A phenylalanine on a β-strand is the most distinctive residue of this site, a surface that mixes hydrophobic and charged side chains. The target is a secreted protein from Pseudomonadaceae, possibly one domain of it, and the binder is a 125-residue nanobody. All structures and changes in binding described here are computed, not measured.

Target sequence: MRLAALLPVLFLFAAAQASADSMRCGSTLISSGDTTSDAYSRCGEPTDRSYLGTRIVVGDWGQREEVRVEEWIYGPWNGMLYFVIFKGNRVDSIQSKRSD

Starting nanobody: DVQLVESGGGLVQAGGSLRLSCAASGFTFKVASMYWGRQAPGKGREWVSGINHLGDSTAYASSVKGRFTISRDNAKNTLYLQMNNLKPEDTALYYCAKGKSGFLLTSDLDEFAYWGQGTQVTVSS

Computed backbone of the complex, before any changes:
């Protein structure tokens, strides 16, 4: 289980945390599969962002591929922080936690 | 630029106490996970403690659990380490660190993005 996979595993164990399929940025949304460019153009500069390293994934033909993993943090918005994980420059997951 | 500046180190007798501070700038402190690490002379760097962005989740190395308390003041952008019942083996250069991930705590030093320059703690017997 990779460090990025630990984040999803902890979602399963953390009762106060919520996983979301999308994140609203004013009148727009971002969702799983959207690109980093989509997130930046729709939601603007994140409050913080970090490169989390690379992970090996297996493609459709069984080939091993190394993808970049990033975490962008948005908010606080209405008391919530949003942690957006990108793999290969696409939204992989969105997690929310209270900011206060 | 991320800047982490530790202070509060010094010379103290065994059984004594010290409180370390880390002033943070160049990033949004209140969304970051924060850590203390230390390095004894001639040894590698070791994880000491971590705290999440709210301060409601903390973790400690077994060697310091029950004696050290990590805390944060998000209004002052400051991380703290209260060290009680100090022992000679606690002698080290103590570092403040910002985690790569803001979401989860880790004891893996490879997951720390930025380190301060450190403050020396010396515990005499």
């Amino acid at each position: 289980m990779r460090l990025a996979a630990l984040l999803p595993v902890l979602f399963l164990f953390a009762a106060a945390q919520a996983s979301a399929d999308s994140m609203r940025c004013g009148s727009t949304l971002i969702s799983s599969g959207d690109t980093t460019s989509d997130a930046y153009s729709r939601c603007g500069e994140p409050t913080d962002r970090s490169y989390l390293g690379t992970r090996i994934v297996v493609g459709d033909w069984g080939q091993r591929e190394e993808v970049r993993v990033e975490e962008w943090i948005y908010g606080p918005w209405n008391g919530m922080l949003y942690f957006v994980i990108f793999k290969g420059n696409r939204v992989d997951s969105i997690q929310s936690k209270r900011s206060d | 630029d991320v800047q982490l500046v530790e202070s509060g180190g010094g010379l103290v007798q065994a059984g004594g106490s010290l409180r370390l501070s880390c002033a943070a700038s160049g990033f949004t402190f209140k969304v970051a996970s924060m850590y203390w690490g230390r390095q004894a002379p001639g040894k590698g760097r070791e994880w000491v403690s971590g705290i999440n962005h709210l301060g409601d989740s903390t973790a400690y190395a077994s060697s310091v659990k029950g004696r050290f308390t990590i805390s944060r003041d998000n209004a002052k952008n400051t991380l703290y380490l209260q060290m009680n019942n100090l022992k000679p083996e606690d002698t080290a250069l103590y570092y403040c660190a910002k985690g790569k991930s803001g979401f989860l705590l880790t004891s893996d030093l490879d997951e720390f993005a930025y380190w301060g320059q450190g403050t020396q703690v010396t515990v005499s017997s």

Both chains are numbered sequentially, without an antibody scheme. Each step makes one replacement in the parent sequence, the best binder up to that point.

## Step 1: H53->E

Binder H53, in CDR2, has no assignable contacts, because the starting design has no reliable pose. The complex bearing H53->E is predicted to be looser than the parent complex. The variant cannot be placed either, so the cause is unclear.

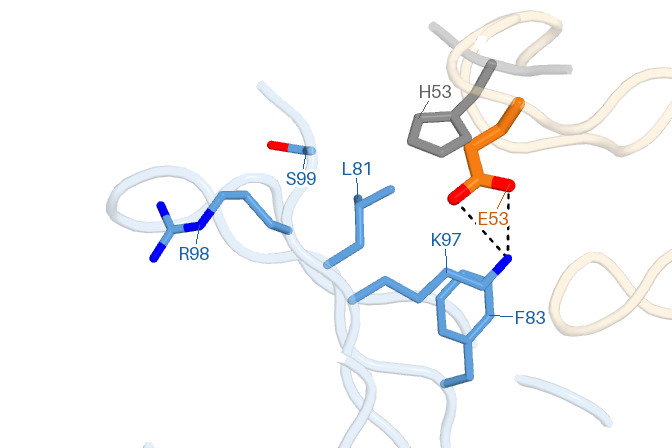
H53->E, with the old side chain gray, the new one orange, and target L81, F83, K97, R98 and S99 blue. Throughout, dashed lines are the polar contacts of just the one model drawn; some don't hold up in repeat predictions, and the text doesn't count them.

## Step 2: H53->R

The same unplaced histidine becomes arginine. In the H53->R variant, predicted recognition of the target is poorer. The pose stays uncertain, and neither charge improves on histidine.

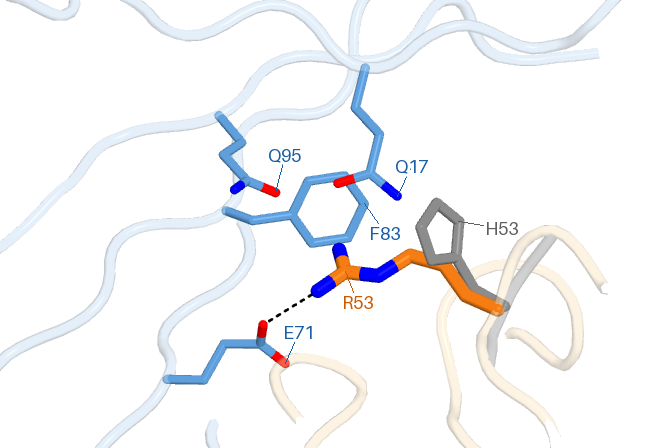
H53->R near target Q17, E71, F83 and Q95, with the old binder laid onto the new pose.

## Step 3: L104->E

Binder L104, a CDR3 leucine with no defined partner, becomes glutamate. If L104->E is tested, it is expected to come out ahead of the parent sequence, and it is carried forward. E104 only grazes target K97. Opposite charges may help, but so marginal a contact is a weak explanation.

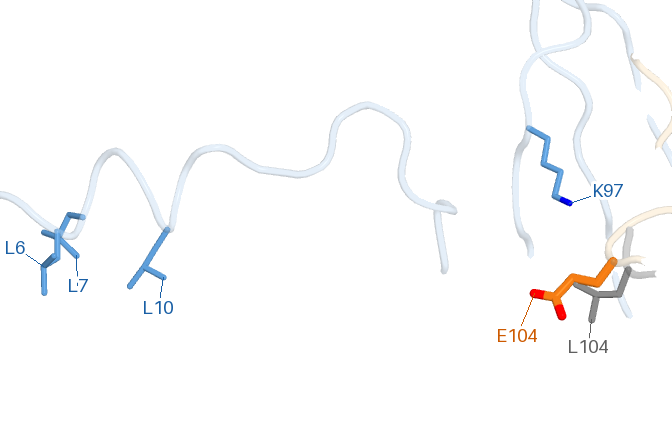
L104->E with target L6, L7, L10 and K97.

## Step 4: S57->D

Binder S57, in CDR2, has no consistent contact with the target. The S57->D variant is predicted to bind better and becomes the parent sequence. The aspartate finds no lasting partner either, leaving the gain unexplained.

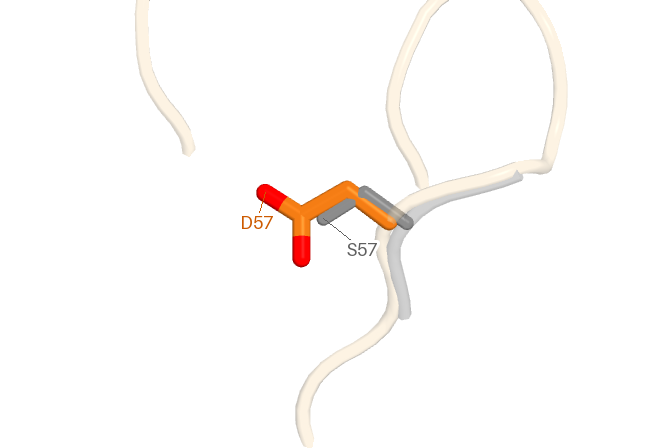
S57->D, with no target residue close enough to draw.

## Step 5: K100->Y

Binder K100, in CDR3, makes a backbone hydrogen bond to target S50. Taken alone, K100->Y is predicted to make binding far less tight. The variant has no dependable pose, which suggests that the side chain matters even though the bond uses the backbone.

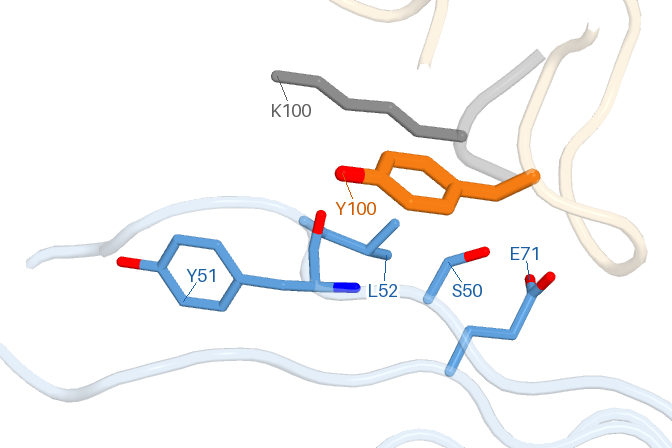
K100->Y laid onto the parent pose, with target S50, Y51, L52 and E71.

## Step 6: H53->F

In the current parent sequence, binder H53 rests against target L81 and K97 and hydrogen-bonds to the backbone of target R98. The computed consequence of H53->F is greatly weakened binding. No clear pose remains. Phenylalanine offers a ring without polar atoms, so the missing hydrogen bond may be part of the cost.

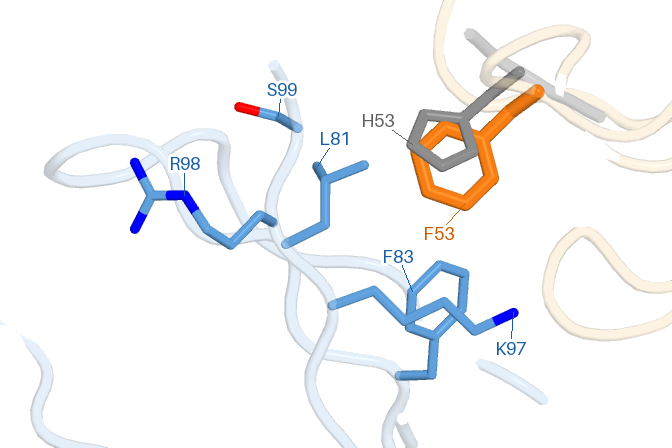
H53->F with target L81, F83, K97, R98 and S99.

## Step 7: G102->R

Binder G102, in CDR3, hydrogen-bonds through its backbone to target E71. The complex bearing G102->R is modelled as far looser than the parent complex. Its geometry is unresolved. Although arginine could in principle pair with E71, the close backbone approach probably leaves little room for it.

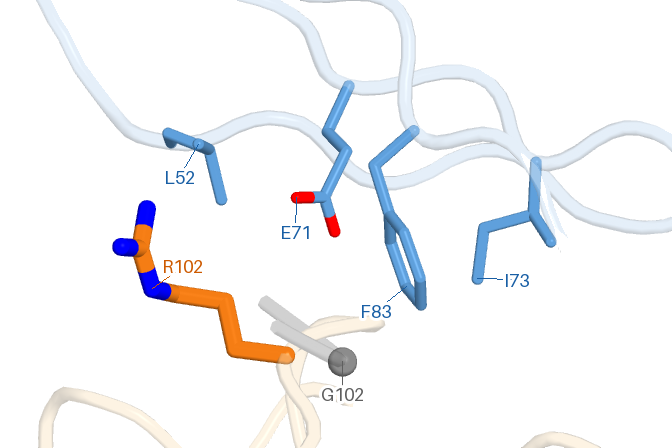
G102->R with target L52, E71, I73 and F83.

## Step 8: H53->W

Tryptophan replaces binder H53, which touches target L81, K97 and R98. In the H53->W variant, predicted recognition is much poorer. The binder can no longer be placed reliably. Tryptophan can donate a hydrogen bond, but its double ring may be too large to present it as histidine does.

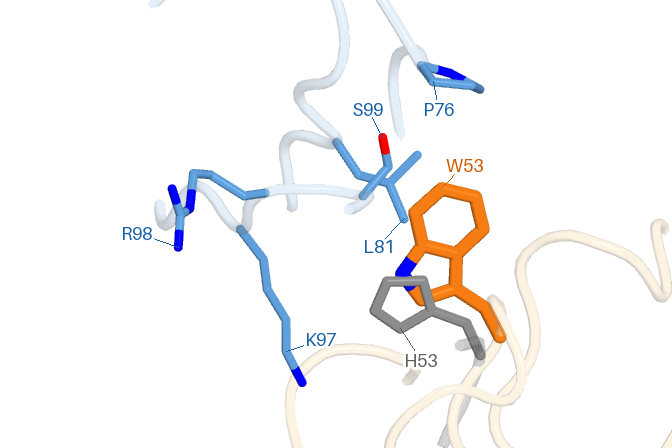
H53->W with target P76, L81, K97, R98 and S99.

## Step 9: F103->E

Binder F103, in CDR3, lies against target F83, Q95 and K97 and makes a backbone hydrogen bond to K97. If F103->E is tested, it is expected to fall far behind the parent sequence. No trustworthy pose emerges. A possible charge pair with the lysine apparently cannot replace aromatic packing.

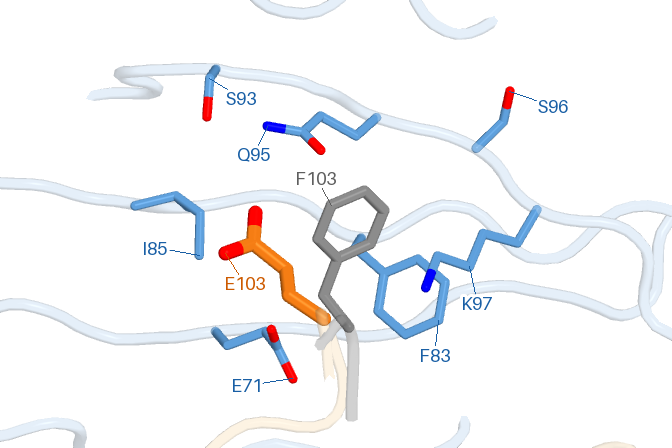
F103->E laid onto the parent pose, with target residues including F83, Q95 and K97.

## Step 10: H53->R

Arginine is tried again at binder position 53, where histidine now has defined contacts with target L81, K97 and R98. The H53->R variant is predicted to bind far worse. Its placement is uncertain. A long cation probably fits poorly in a compact space beside two basic target residues.

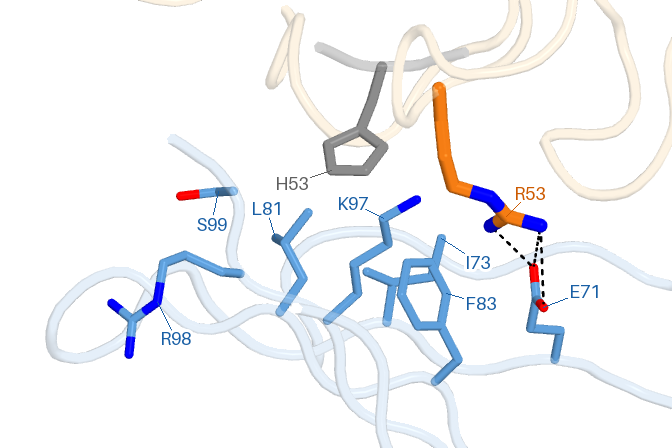
H53->R with target residues including L81, F83, K97 and R98.

## Step 11: V31->Y

Binder V31, in CDR1, nestles against target T47, I73 and L81. On its own, V31->Y is expected to leave the target far less tightly bound. The pose becomes indeterminate, plausibly because tyrosine overfills a patch suited to a small nonpolar group.

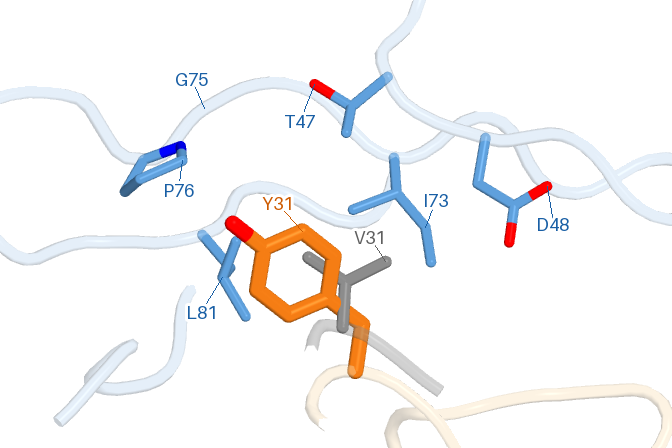
V31->Y with target residues including T47, I73 and L81.

## Step 12: K98->H

Binder K98, in CDR3, forms a salt bridge with target D48. The predicted consequence of K98->H is severely weakened binding. No credible arrangement is found. Histidine is shorter and mostly neutral, so it probably cannot put a charge where lysine does.

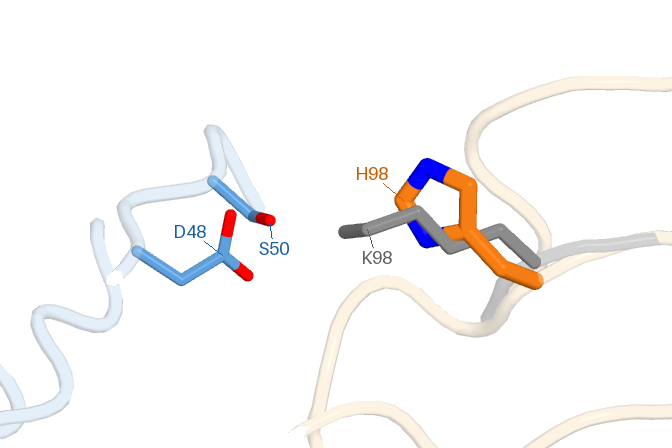
K98->H laid onto the parent pose, with target D48 and S50.

## Step 13: L54->H

Binder L54, in CDR2, leans on R98, S99 and D100 at the end of the target chain. The complex bearing L54->H is predicted to be looser than the parent complex. H54 touches target D100 and hydrogen-bonds to its backbone, while binder H53 gains contact with target S99. However, binder D56 loses a salt bridge to target R98, which may outweigh these gains.

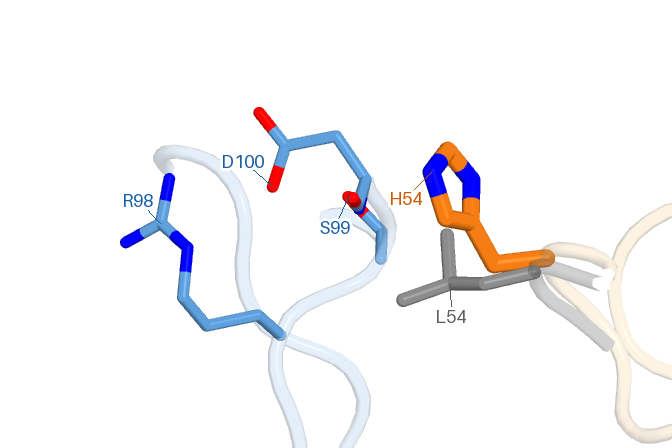
L54->H with target R98, S99 and D100.

## Step 14: F103->T

Threonine replaces binder F103, removing the ring that meets target F83, Q95 and K97. In the F103->T variant, computed recognition is far poorer. Again there is no settled pose. Since both a neutral and an acidic replacement fare badly, loss of the large hydrophobic ring is the likely common cause.

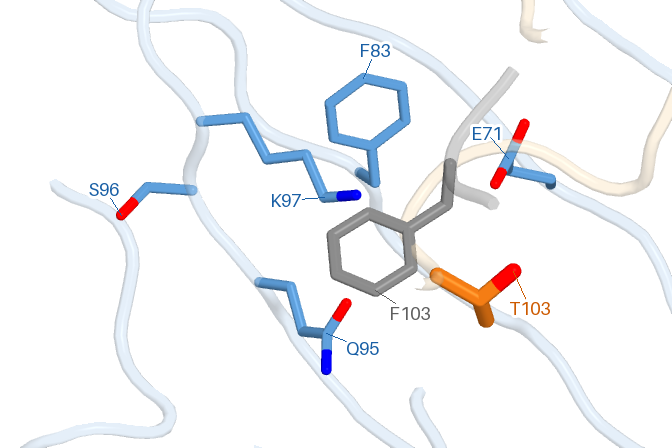
F103->T with target E71, F83, Q95, S96 and K97.

## Step 15: V31->D

Aspartate replaces binder V31 against target T47, I73 and L81. If tested, V31->D is expected to trail the parent sequence by a wide margin. Its contacts cannot be assigned. Aspartate is close to valine in size, so the likely penalty is a charge buried against nonpolar residues.

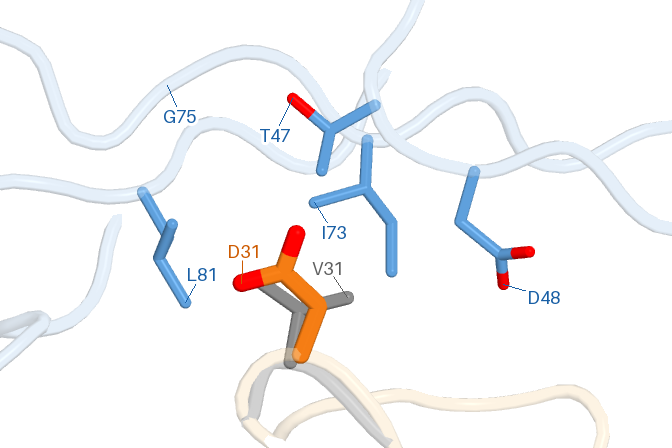
V31->D laid onto the parent pose, with target T47, D48, I73, G75 and L81.

## Step 16: L54->N

Asparagine replaces binder L54, the leucine lying along target R98, S99 and D100. The L54->N variant is predicted to bind better and is carried forward. N54 contacts target D100 and hydrogen-bonds to its backbone, and binder H53 reaches target S99. Histidine gains the same contacts, so these alone cannot explain the result. The smaller amide may make them with less disturbance to its neighbours.

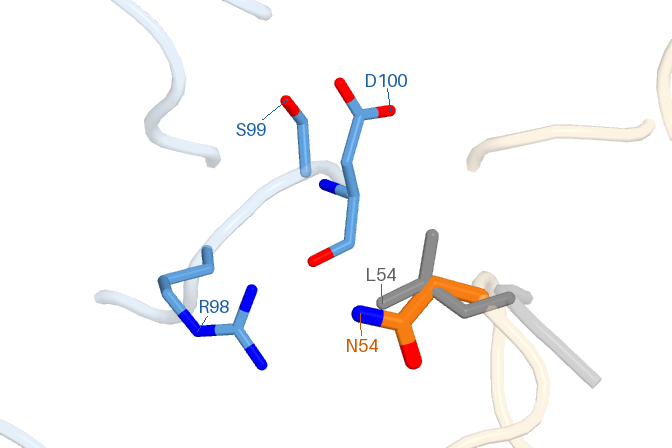
L54->N with target R98, S99 and D100.

## Step 17: K98->R

Arginine replaces binder K98, the partner of target D48. By itself, K98->R is predicted to make binding much less tight. Yet the salt bridge persists, and binder V31 gains a contact with D48. The contacts do not account for the loss, though the position may need lysine's slimmer shape as well as its charge.

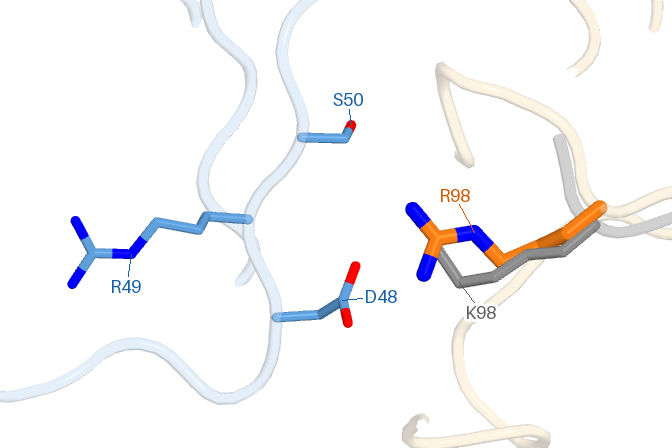
K98->R with target D48, R49 and S50.

## Step 18: K100->N

Asparagine replaces binder K100, whose backbone bonds to target S50. The modelled consequence of K100->N is greatly weakened binding. The hydrogen bond survives and so offers no explanation. Asparagine and tyrosine both remove a positive charge, which might matter on a surface carrying target D48 and E71.

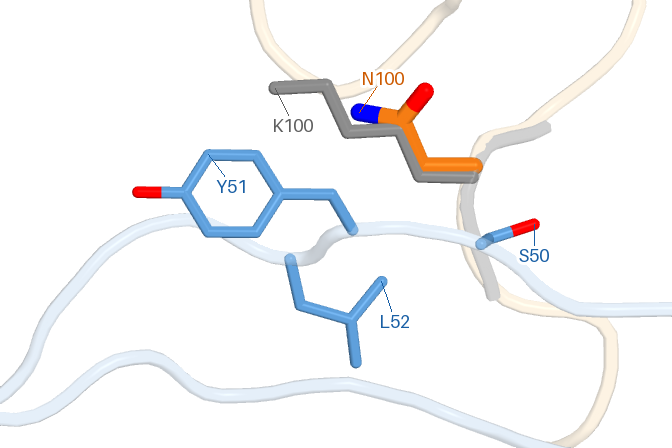
K100->N with target S50, Y51 and L52.

## The resulting interface

The best design of the series carries L104->E, S57->D and L54->N. It is predicted to bind far better than the start, and its interface is modelled with moderate confidence.

Final nanobody: DVQLVESGGGLVQAGGSLRLSCAASGFTFKVASMYWGRQAPGKGREWVSGINHNGDDTAYASSVKGRFTISRDNAKNTLYLQMNNLKPEDTALYYCAKGKSGFELTSDLDEFAYWGQGTQVTVSS

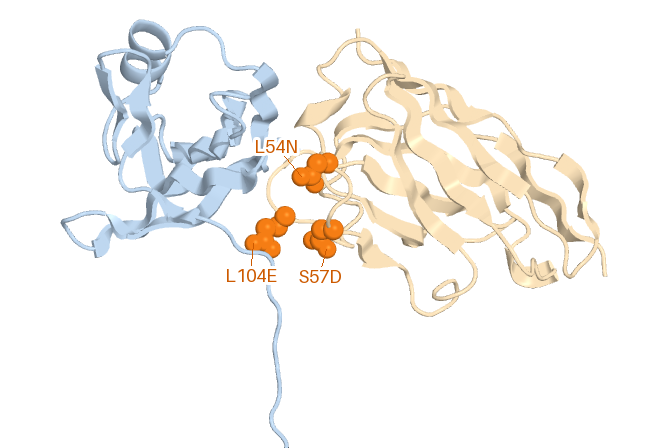
The final complex, with the target pale blue, the binder pale orange, and side chains that differ from the start as orange spheres.

The predictions favor a CDR3 that lies against the target's strands, with backbone hydrogen bonds from binder K100, G102 and F103 to target S50, E71 and K97, respectively. Binder S101 adds contacts with target L52 and E71, and T28 in CDR1 touches target T47, although neither binder residue is varied. Among the side chains compared, CDR3 does best with lysine at 98 facing target D48, lysine at 100, glycine at 102, and phenylalanine at 103 against target F83.

Elsewhere in the binder, the predictions favor a small hydrophobic residue at 31, histidine at 53 to combine compact packing with a hydrogen bond, and a small amide at 54 beside target D100. Acidic residues are preferred at 57 and 104, despite little or no direct contact. The changes to avoid are bulk or negative charge at 31, larger rings or charged replacements at 53, histidine at 54, a long side chain at 102, loss of the ring at 103, and exchange of either lysine, even when the new residue keeps the same contact.